# Nanobody design against the sulfur reduction protein DsrE

Target, DsrE from Candidatus Acidulodesulfobacterales: MKLAILITTDKYKGHVENIIGSAKHLGYEIKCFIMDDGVNLLNDKNFVGKLKEAGSDVSLCEYSCSIRSIHEKVEGFLYASQYENASIINALTNEDRLLVF

Starting nanobody, numbered sequentially along the chain: QVQLVESGGGLVQAGGSLRLSCAASGRTISDNLIGWFRQAPGKEREIVGAINVRSGATYYADSVRGRVTISRDYAQNTVYLQMNSLKPEDTAVYYCAANDRGWTKGLIDPERYDYWGQGTQVTVSS

The predicted pose of the binder on its target:
């Protein structure tokens, strides 16, 4: 089963971290897309580390980073346009789940 | 099942450029993550970069950032690796690889990728 997580704000860091940990324990394959104010979490090394530890497939909105002056590239994350959401949604089946923060 | 064939390798002088192609057959790769990897003699296979073919999202390793570009051609079912300002340390066998639909590993991990080409040699002389 797949879990897609859309992260649009930086205000729910702890909830996102807990969900990722629980989903990994339950055997979910996890994809995160980070956009808007959510990209501020890329400055949090603990948060980034937890995404990598979970084996999470992570992409993020390059434009959101640019307008927030987040220029340092994160190893192993895909830098995407607004069309990445369509790619993620297209990969989901009825047995998969999408969460939005 | 998808088959991947790399081409475009060869001998080039330092500072030169090459464009590698990864031609896919058997199935369209429009829903695939495509990774470019390289392996120098005696070293482990390492990522060069990746592209999500559908979205155009890319990743480039720090060792090549600014010198390589990955692009795609839907009509030809092909992904390209353009390499510029080549250095002797870029000498390696270059592989393309495709992830079918799994999210079980990070994109830099070779185990993420289900299908691999046979590789094409790139040699950069000083």
């Amino acid at each position: 089963m797949k879990l897609a997580i859309l992260i649009t704000t930086d205000k729910y860091k702890g909830h996102v971290e807990n969900i990722i940990g629980s989903a990994k324990h339950l055997g979910y394959e996890i994809k995160c897309f980070i956009m808007d104010d959510g990209v501020n979490l890329l400055n949090d090394k603990n948060f980034v580390g937890k995404l990598k530890e979970a084996g999470s497939d992570v992409s993020l909105c390059e434009y959101s980073c640019s307008i927030r002056s987040i220029h340092e590239k994160v190893e192993g994350f895909l830098y995407a346009s607004q069309y990445e959401n369509a790619s993620i949604i297209n990969a989901l089946t009825n047995e998969d789940r999408l969460l939005v923060f | 099942q998808v088959q991947l064939v790399e081409s475009g390798g060869g001998l080039v002088q330092a500072g030169g450029s090459l464009r590698l192609s990864c031609a896919a057959s058997g199935r369209t790769i429009s829903d695939n993550l495509i990774g470019w990897f390289r392996q120098a003699p005696g070293k482990e296979r390492e990522i060069v970069g990746a592209i999500n073919v559908r979205s155009g999202a890319t990743y480039y390793a720090d060792s090549v950032r600014g010198r390589v570009t990955i692009s795609r051609d839907y009509a030809q079912n092909t992904v390209y690796l353009q390499m510029n300002s080549l250095k002797p340390e870029d000498t390696a066998v270059y592989y393309c690889a495709a992830n079918d639909r799994g999210w079980t590993k990070g994109l830099i991990d070779p185990e993420r990728y289900d299908y691999w080409g046979q590789g094409t040699q790139v040699t950069v002389s000083s």

All structures and effects described here are model predictions, and none has been tested experimentally.

## CDR2 and CDR3 along the target's loops and strands

The K105Q variant of the binder was predicted to lose much of its affinity. In the parent sequence, K105 of CDR3 only grazed the target's loop residue G55, yet with glutamine the complex could not be modelled reliably. The mutation removed a positive charge, but so faint a contact did not explain so large a loss.

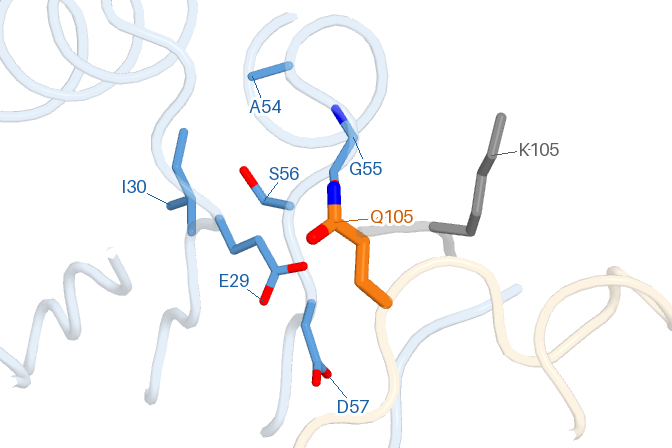
K105Q near target G55, S56 and D57, with the old side chain in gray, the new one in orange and target residues in blue. These views use one predicted model apiece and draw its polar contacts as dashes; some don't hold up in repeat predictions, and the text doesn't count them.

When Y59F and L107A were introduced together, the predicted complex was weaker. Y59 in CDR2 had rested against target E75 and G76, and L107 in CDR3 against G76 and L78. This design lost a hydroxyl group and most of an aliphatic side chain, and its binding geometry became uncertain. Either mutation could have been responsible.

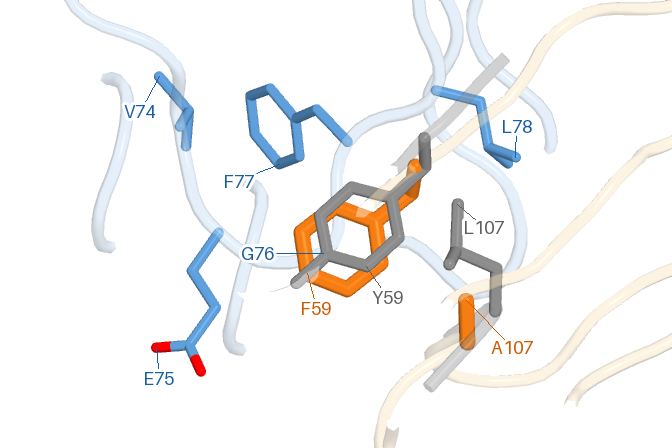
Y59F and L107A beside the target stretch from V74 to L78.

In comparison to the parent sequence, the binder carrying I108S and R112K showed a large loss of predicted affinity. Both positions lie in CDR3: I108 had brushed target E75 and G76, while R112 had formed a salt bridge with D57. No dependable complex emerged. Keeping a positive charge at 112 was evidently not enough, although the polar serine may equally have caused the loss.

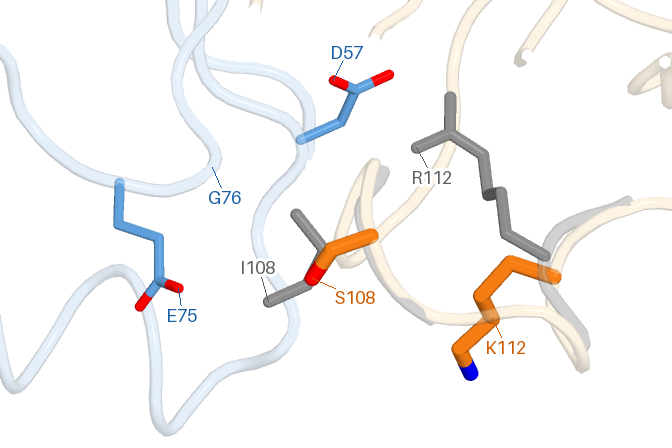
I108S and R112K, laid onto the parent's pose, with target D57, E75 and G76.

With A57V in CDR2, the binder's modelled hold on the target was far looser. The alanine had fitted against L78 and A80 on a target strand, whereas the valine design could not be placed with confidence. Valine branches close to the backbone, and its extra methyl groups probably found no room. The starting sequence remained the parent.

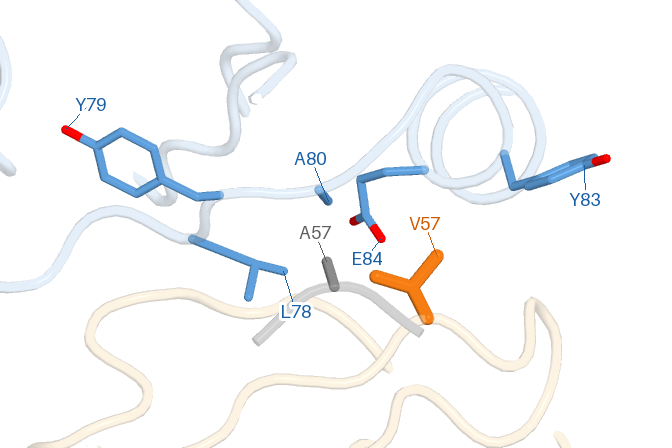
A57V next to target L78, Y79 and A80.

## The middle of CDR3

Scoring of G106L placed it above the parent sequence in predicted affinity. Glycine had made only marginal contact with target G55, but leucine reached K52 on a helix and F77 in a loop. An aromatic ring and the aliphatic stem of a lysine both suit a nonpolar partner, so the gain plausibly came from covering unused surface.

Nearby, binder K105 gained a backbone hydrogen bond with target G55, and I108 replaced L107 against G76. Binder R112 also came close to the similarly charged target K31. G106L was carried forward.

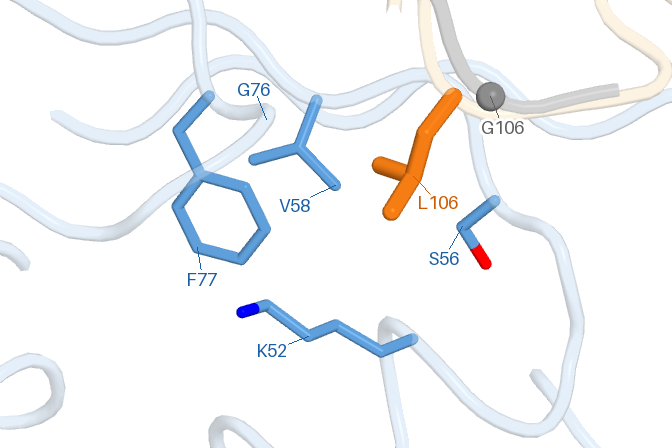
G106L among target K52, V58 and F77.

Swapping in R101G made the nanobody a stronger binder in the model. Arginine had formed a hydrogen bond to target K2 through its backbone, while holding its own positive charge near that lysine. Glycine kept the bond without the like charge. Relief of repulsion may have helped, as may glycine's small size and backbone freedom. Although the bond between binder K105 and target G55 disappeared, this design became the parent sequence.

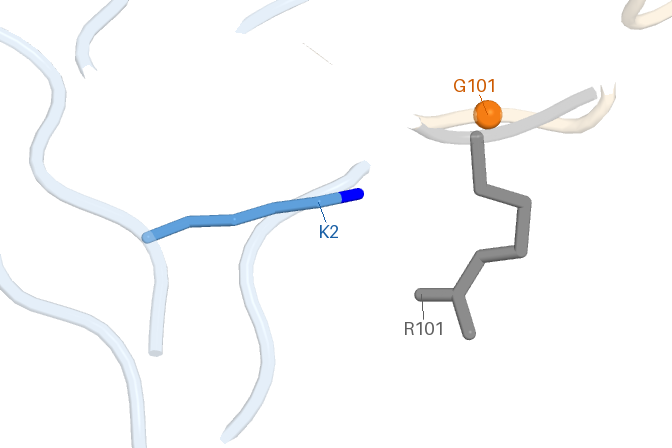
R101G beside target K2.

The W103Y variant was predicted to lose a great deal of affinity. The tryptophan had lain against target K2, A4, E29, I30, K31, I88 and L92, with a backbone hydrogen bond to E29. Tyrosine yielded no trustworthy complex. Its smaller ring and polar tip probably could not replace the broad indole between these nonpolar residues and lysine stems, so W103 stayed.

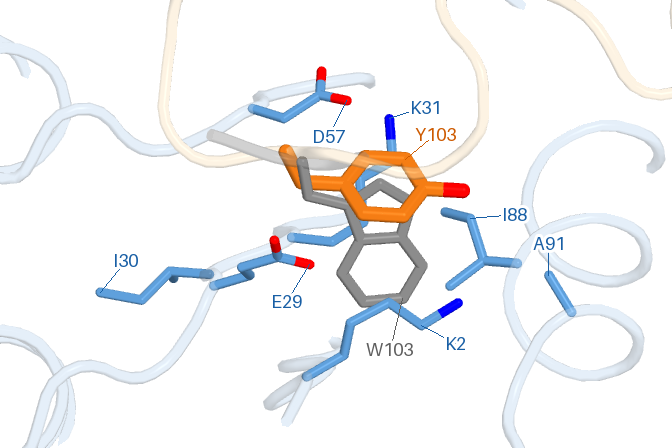
W103Y with target K2, E29, I30, K31 and I88.

## Around target D57, G76 and E29

When T58I and R112Y were introduced, the modelled complex was tighter. In CDR2, isoleucine at 58 only skimmed target L78 and Y79, as threonine had. Tyrosine at 112 still lay against target D57, exchanging the salt bridge for a hydrogen bond and removing the positive charge near K31. A neutral hydrogen-bond donor plausibly suited a site where an acid and a base sit close together.

Elsewhere, binder R54 gained a hydrogen bond and packing with target Y83, while S55 lost its hydrogen bond to E84. Neither mutation was tested alone, so the credit could not be divided. Both entered the parent sequence.

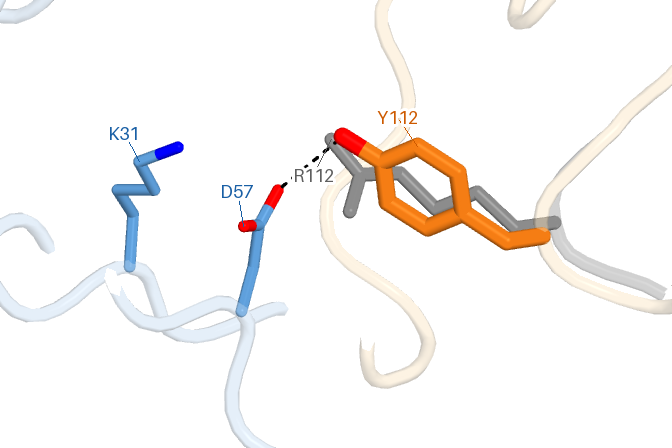
R112Y with target K31 and D57.

Compared with this parent sequence, the binder carrying I108E showed a steep fall in predicted affinity. Isoleucine had covered target E75 and G76, and with glutamate the binding mode was no longer well defined. An acid beside E75 would be expected to repel it. Since the earlier serine design also fared poorly, loss of nonpolar bulk may have mattered too.

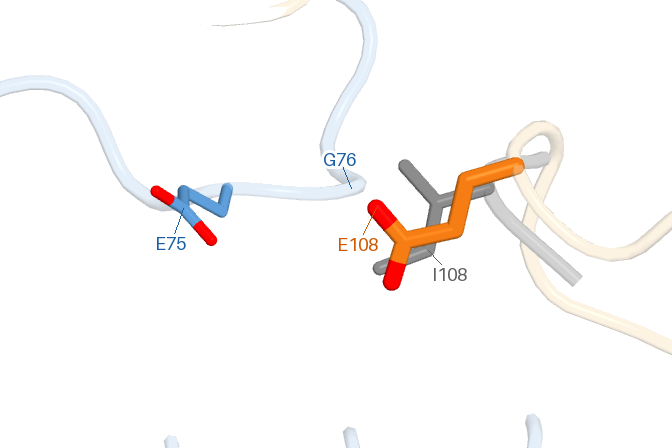
I108E beside target E75 and G76.

The mutation T104P left the binder with a much looser computed hold on the target. Threonine had rested on target E29, directly after W103 in CDR3, and the proline design had no reliable placement. Proline lacks an amide hydrogen and restricts the backbone, so it may have distorted the loop that presented the tryptophan.

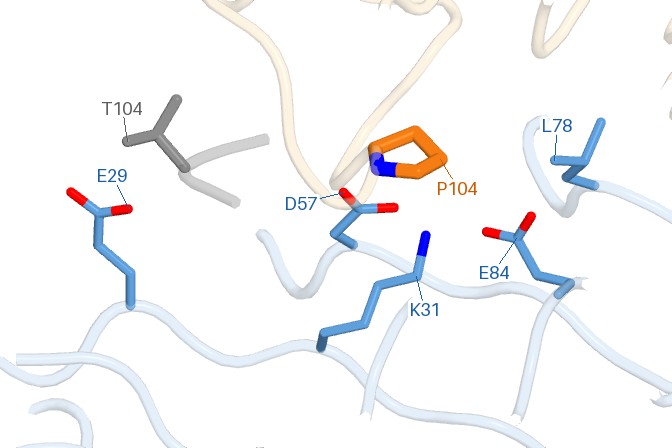
T104P, laid onto the parent's pose, near target E29, K31 and D57.

## Binder positions 58, 59 and 105

Scoring of Y59L put it far below the parent sequence in predicted affinity. In this parent, Y59 both lay against target G76 and formed a hydrogen bond to its backbone. Leucine, which gave no convincing complex, has neither a flat ring nor a hydroxyl. Glycine leaves its backbone exposed, and a tyrosine probably exploited that better than a purely aliphatic group could.

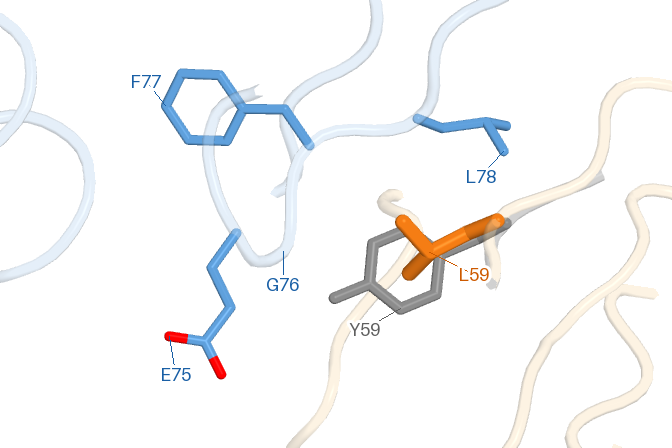
Y59L, laid onto the parent's pose, beside target E75, G76, F77 and L78.

Swapping in K105L produced a far weaker binder by prediction. The backbone hydrogen bond from K105 to target G55 was present again in this parent, but the leucine design could not be positioned with any certainty. Leucine can form the same backbone bond, so that contact did not explain the result. As with glutamine, the loss of lysine's charge or reach may have counted.

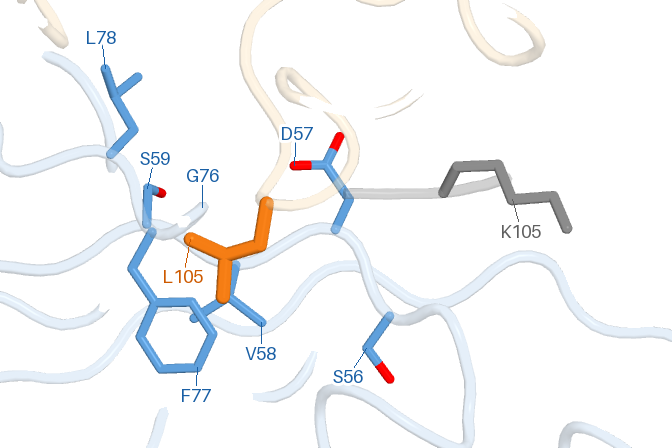
K105L, laid onto the parent's pose, near target S56, D57 and V58.

The Y59W variant was expected to give up much of its affinity. In place of the tyrosine's packing and hydrogen bond at target G76, the model offered no settled arrangement. Tryptophan is aromatic and can donate a hydrogen bond, but it is wider and its donor points elsewhere. Together with the leucine and phenylalanine designs, this suggested a need for tyrosine's particular shape and hydroxyl.

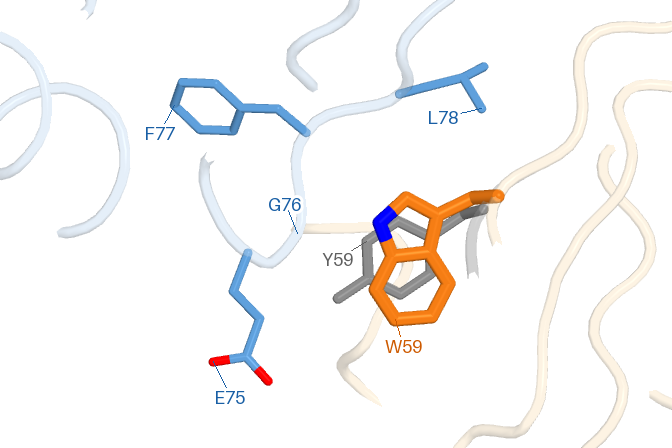
Y59W against the target stretch from E75 to L78.

When I58F and K105Y were introduced, the predicted complex was weaker. Where isoleucine had hardly reached the target, F58 lay against Y79 and formed a backbone hydrogen bond with it. Y105 kept the backbone bond to target G55 and added packing and a hydrogen bond with D57.

Binder L33, S55 and Y59 also picked up contacts with target L78, E84 and E75, respectively. However, R54 and S55 both lost their grip on target Y83. That loss, or the missing lysine, may have outweighed the gains, a reminder that new contacts need not improve a design. Neither mutation was kept.

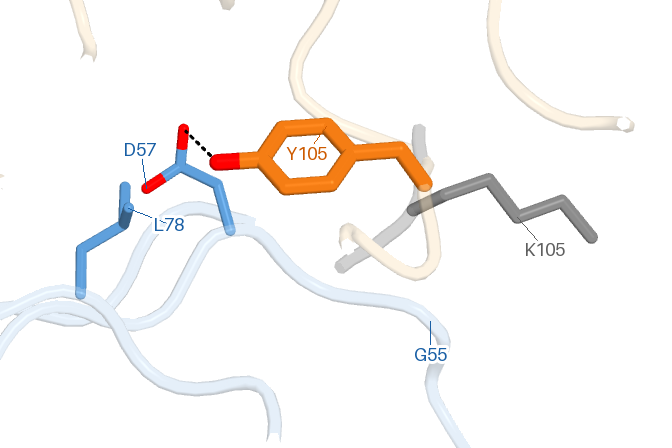
K105Y with target G55, D57 and L78.

## CDR3 beside target K2 and L78

Relative to the parent sequence, the binder carrying G101D showed a large drop in computed affinity. Glycine had bonded to target K2 through its backbone. Aspartate might seem a natural partner for that lysine, yet it gave no credible complex. Because glycine outperformed both a positive and a negative residue, space or backbone flexibility seemed more important here than charge alone.

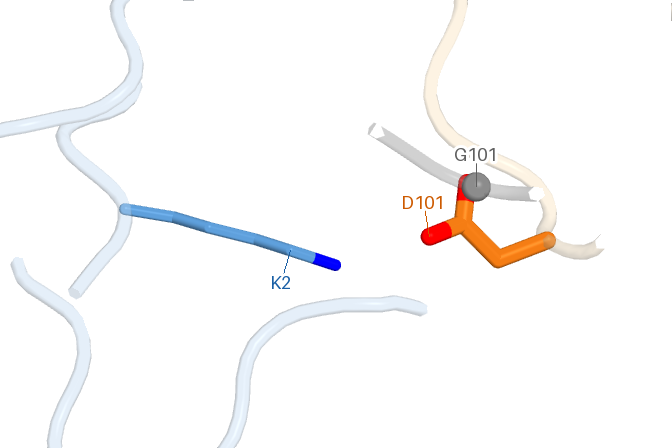
G101D beside target K2.

With G101S and L107Y together, the modelled hold on the target was much looser. The parent's G101 bond to target K2 and L107 packing on L78 gave way to an uncertain binding mode. Serine may have constrained the loop, or tyrosine may have been too large for the leucine's place; the pairing left this unresolved. The parent sequence was retained.

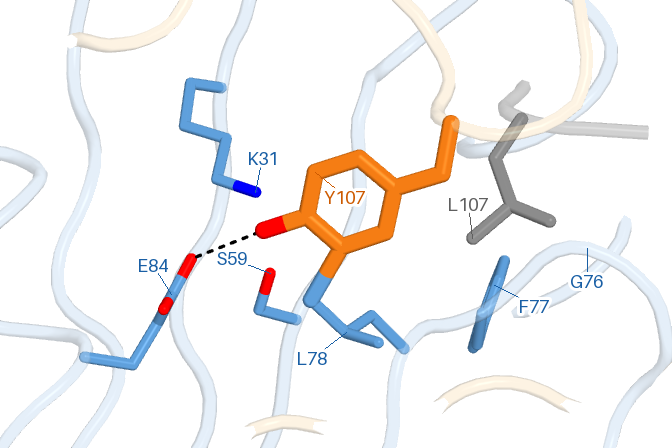
L107Y near target G76, F77 and L78.

## The whole interface

The best design combined T58I, R101G, G106L and R112Y. Its interface was modelled with confidence, and its predicted affinity was far higher than that of the starting nanobody.

Its sequence: QVQLVESGGGLVQAGGSLRLSCAASGRTISDNLIGWFRQAPGKEREIVGAINVRSGAIYYADSVRGRVTISRDYAQNTVYLQMNSLKPEDTAVYYCAANDGGWTKLLIDPEYYDYWGQGTQVTVSS

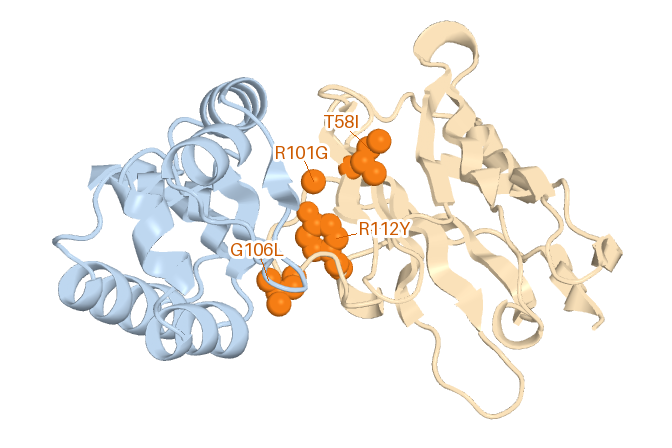
The whole final complex, with the target in pale blue, the binder in pale orange and the side chains that differ from the start as orange spheres.

The predictions favored an interface carried mainly by CDR3. Tryptophan at binder position 103 covered the target patch around K2, A4, I30, I88 and L92, and leucine at 106 lay against K52, V58 and F77. Position 101 did best as glycine, meeting target K2 with its backbone. Mid-sized aliphatic residues appeared to suit 107 and 108, opposite target L78 and the E75–G76 loop. Tyrosine at 112, introduced together with isoleucine at 58, provided a neutral partner for target D57.

In CDR2, the models favored a small alanine at 57 against target L78 and A80, and tyrosine at 59 against the backbone of G76. Binder R54 and S55 engaged target Y83, and N52 formed a hydrogen bond with E84, though these positions were never varied.

The predictions argued against a branched side chain at binder position 57, a smaller ring at 103, proline at 104, acids at 101 or 108, and replacing Y59. They also favored keeping K105, although its visible contact was modest. Overall, the modelled target preferred close-fitting nonpolar side chains and neutral hydrogen bonds, with binder positive charges kept away from its K2 and K31.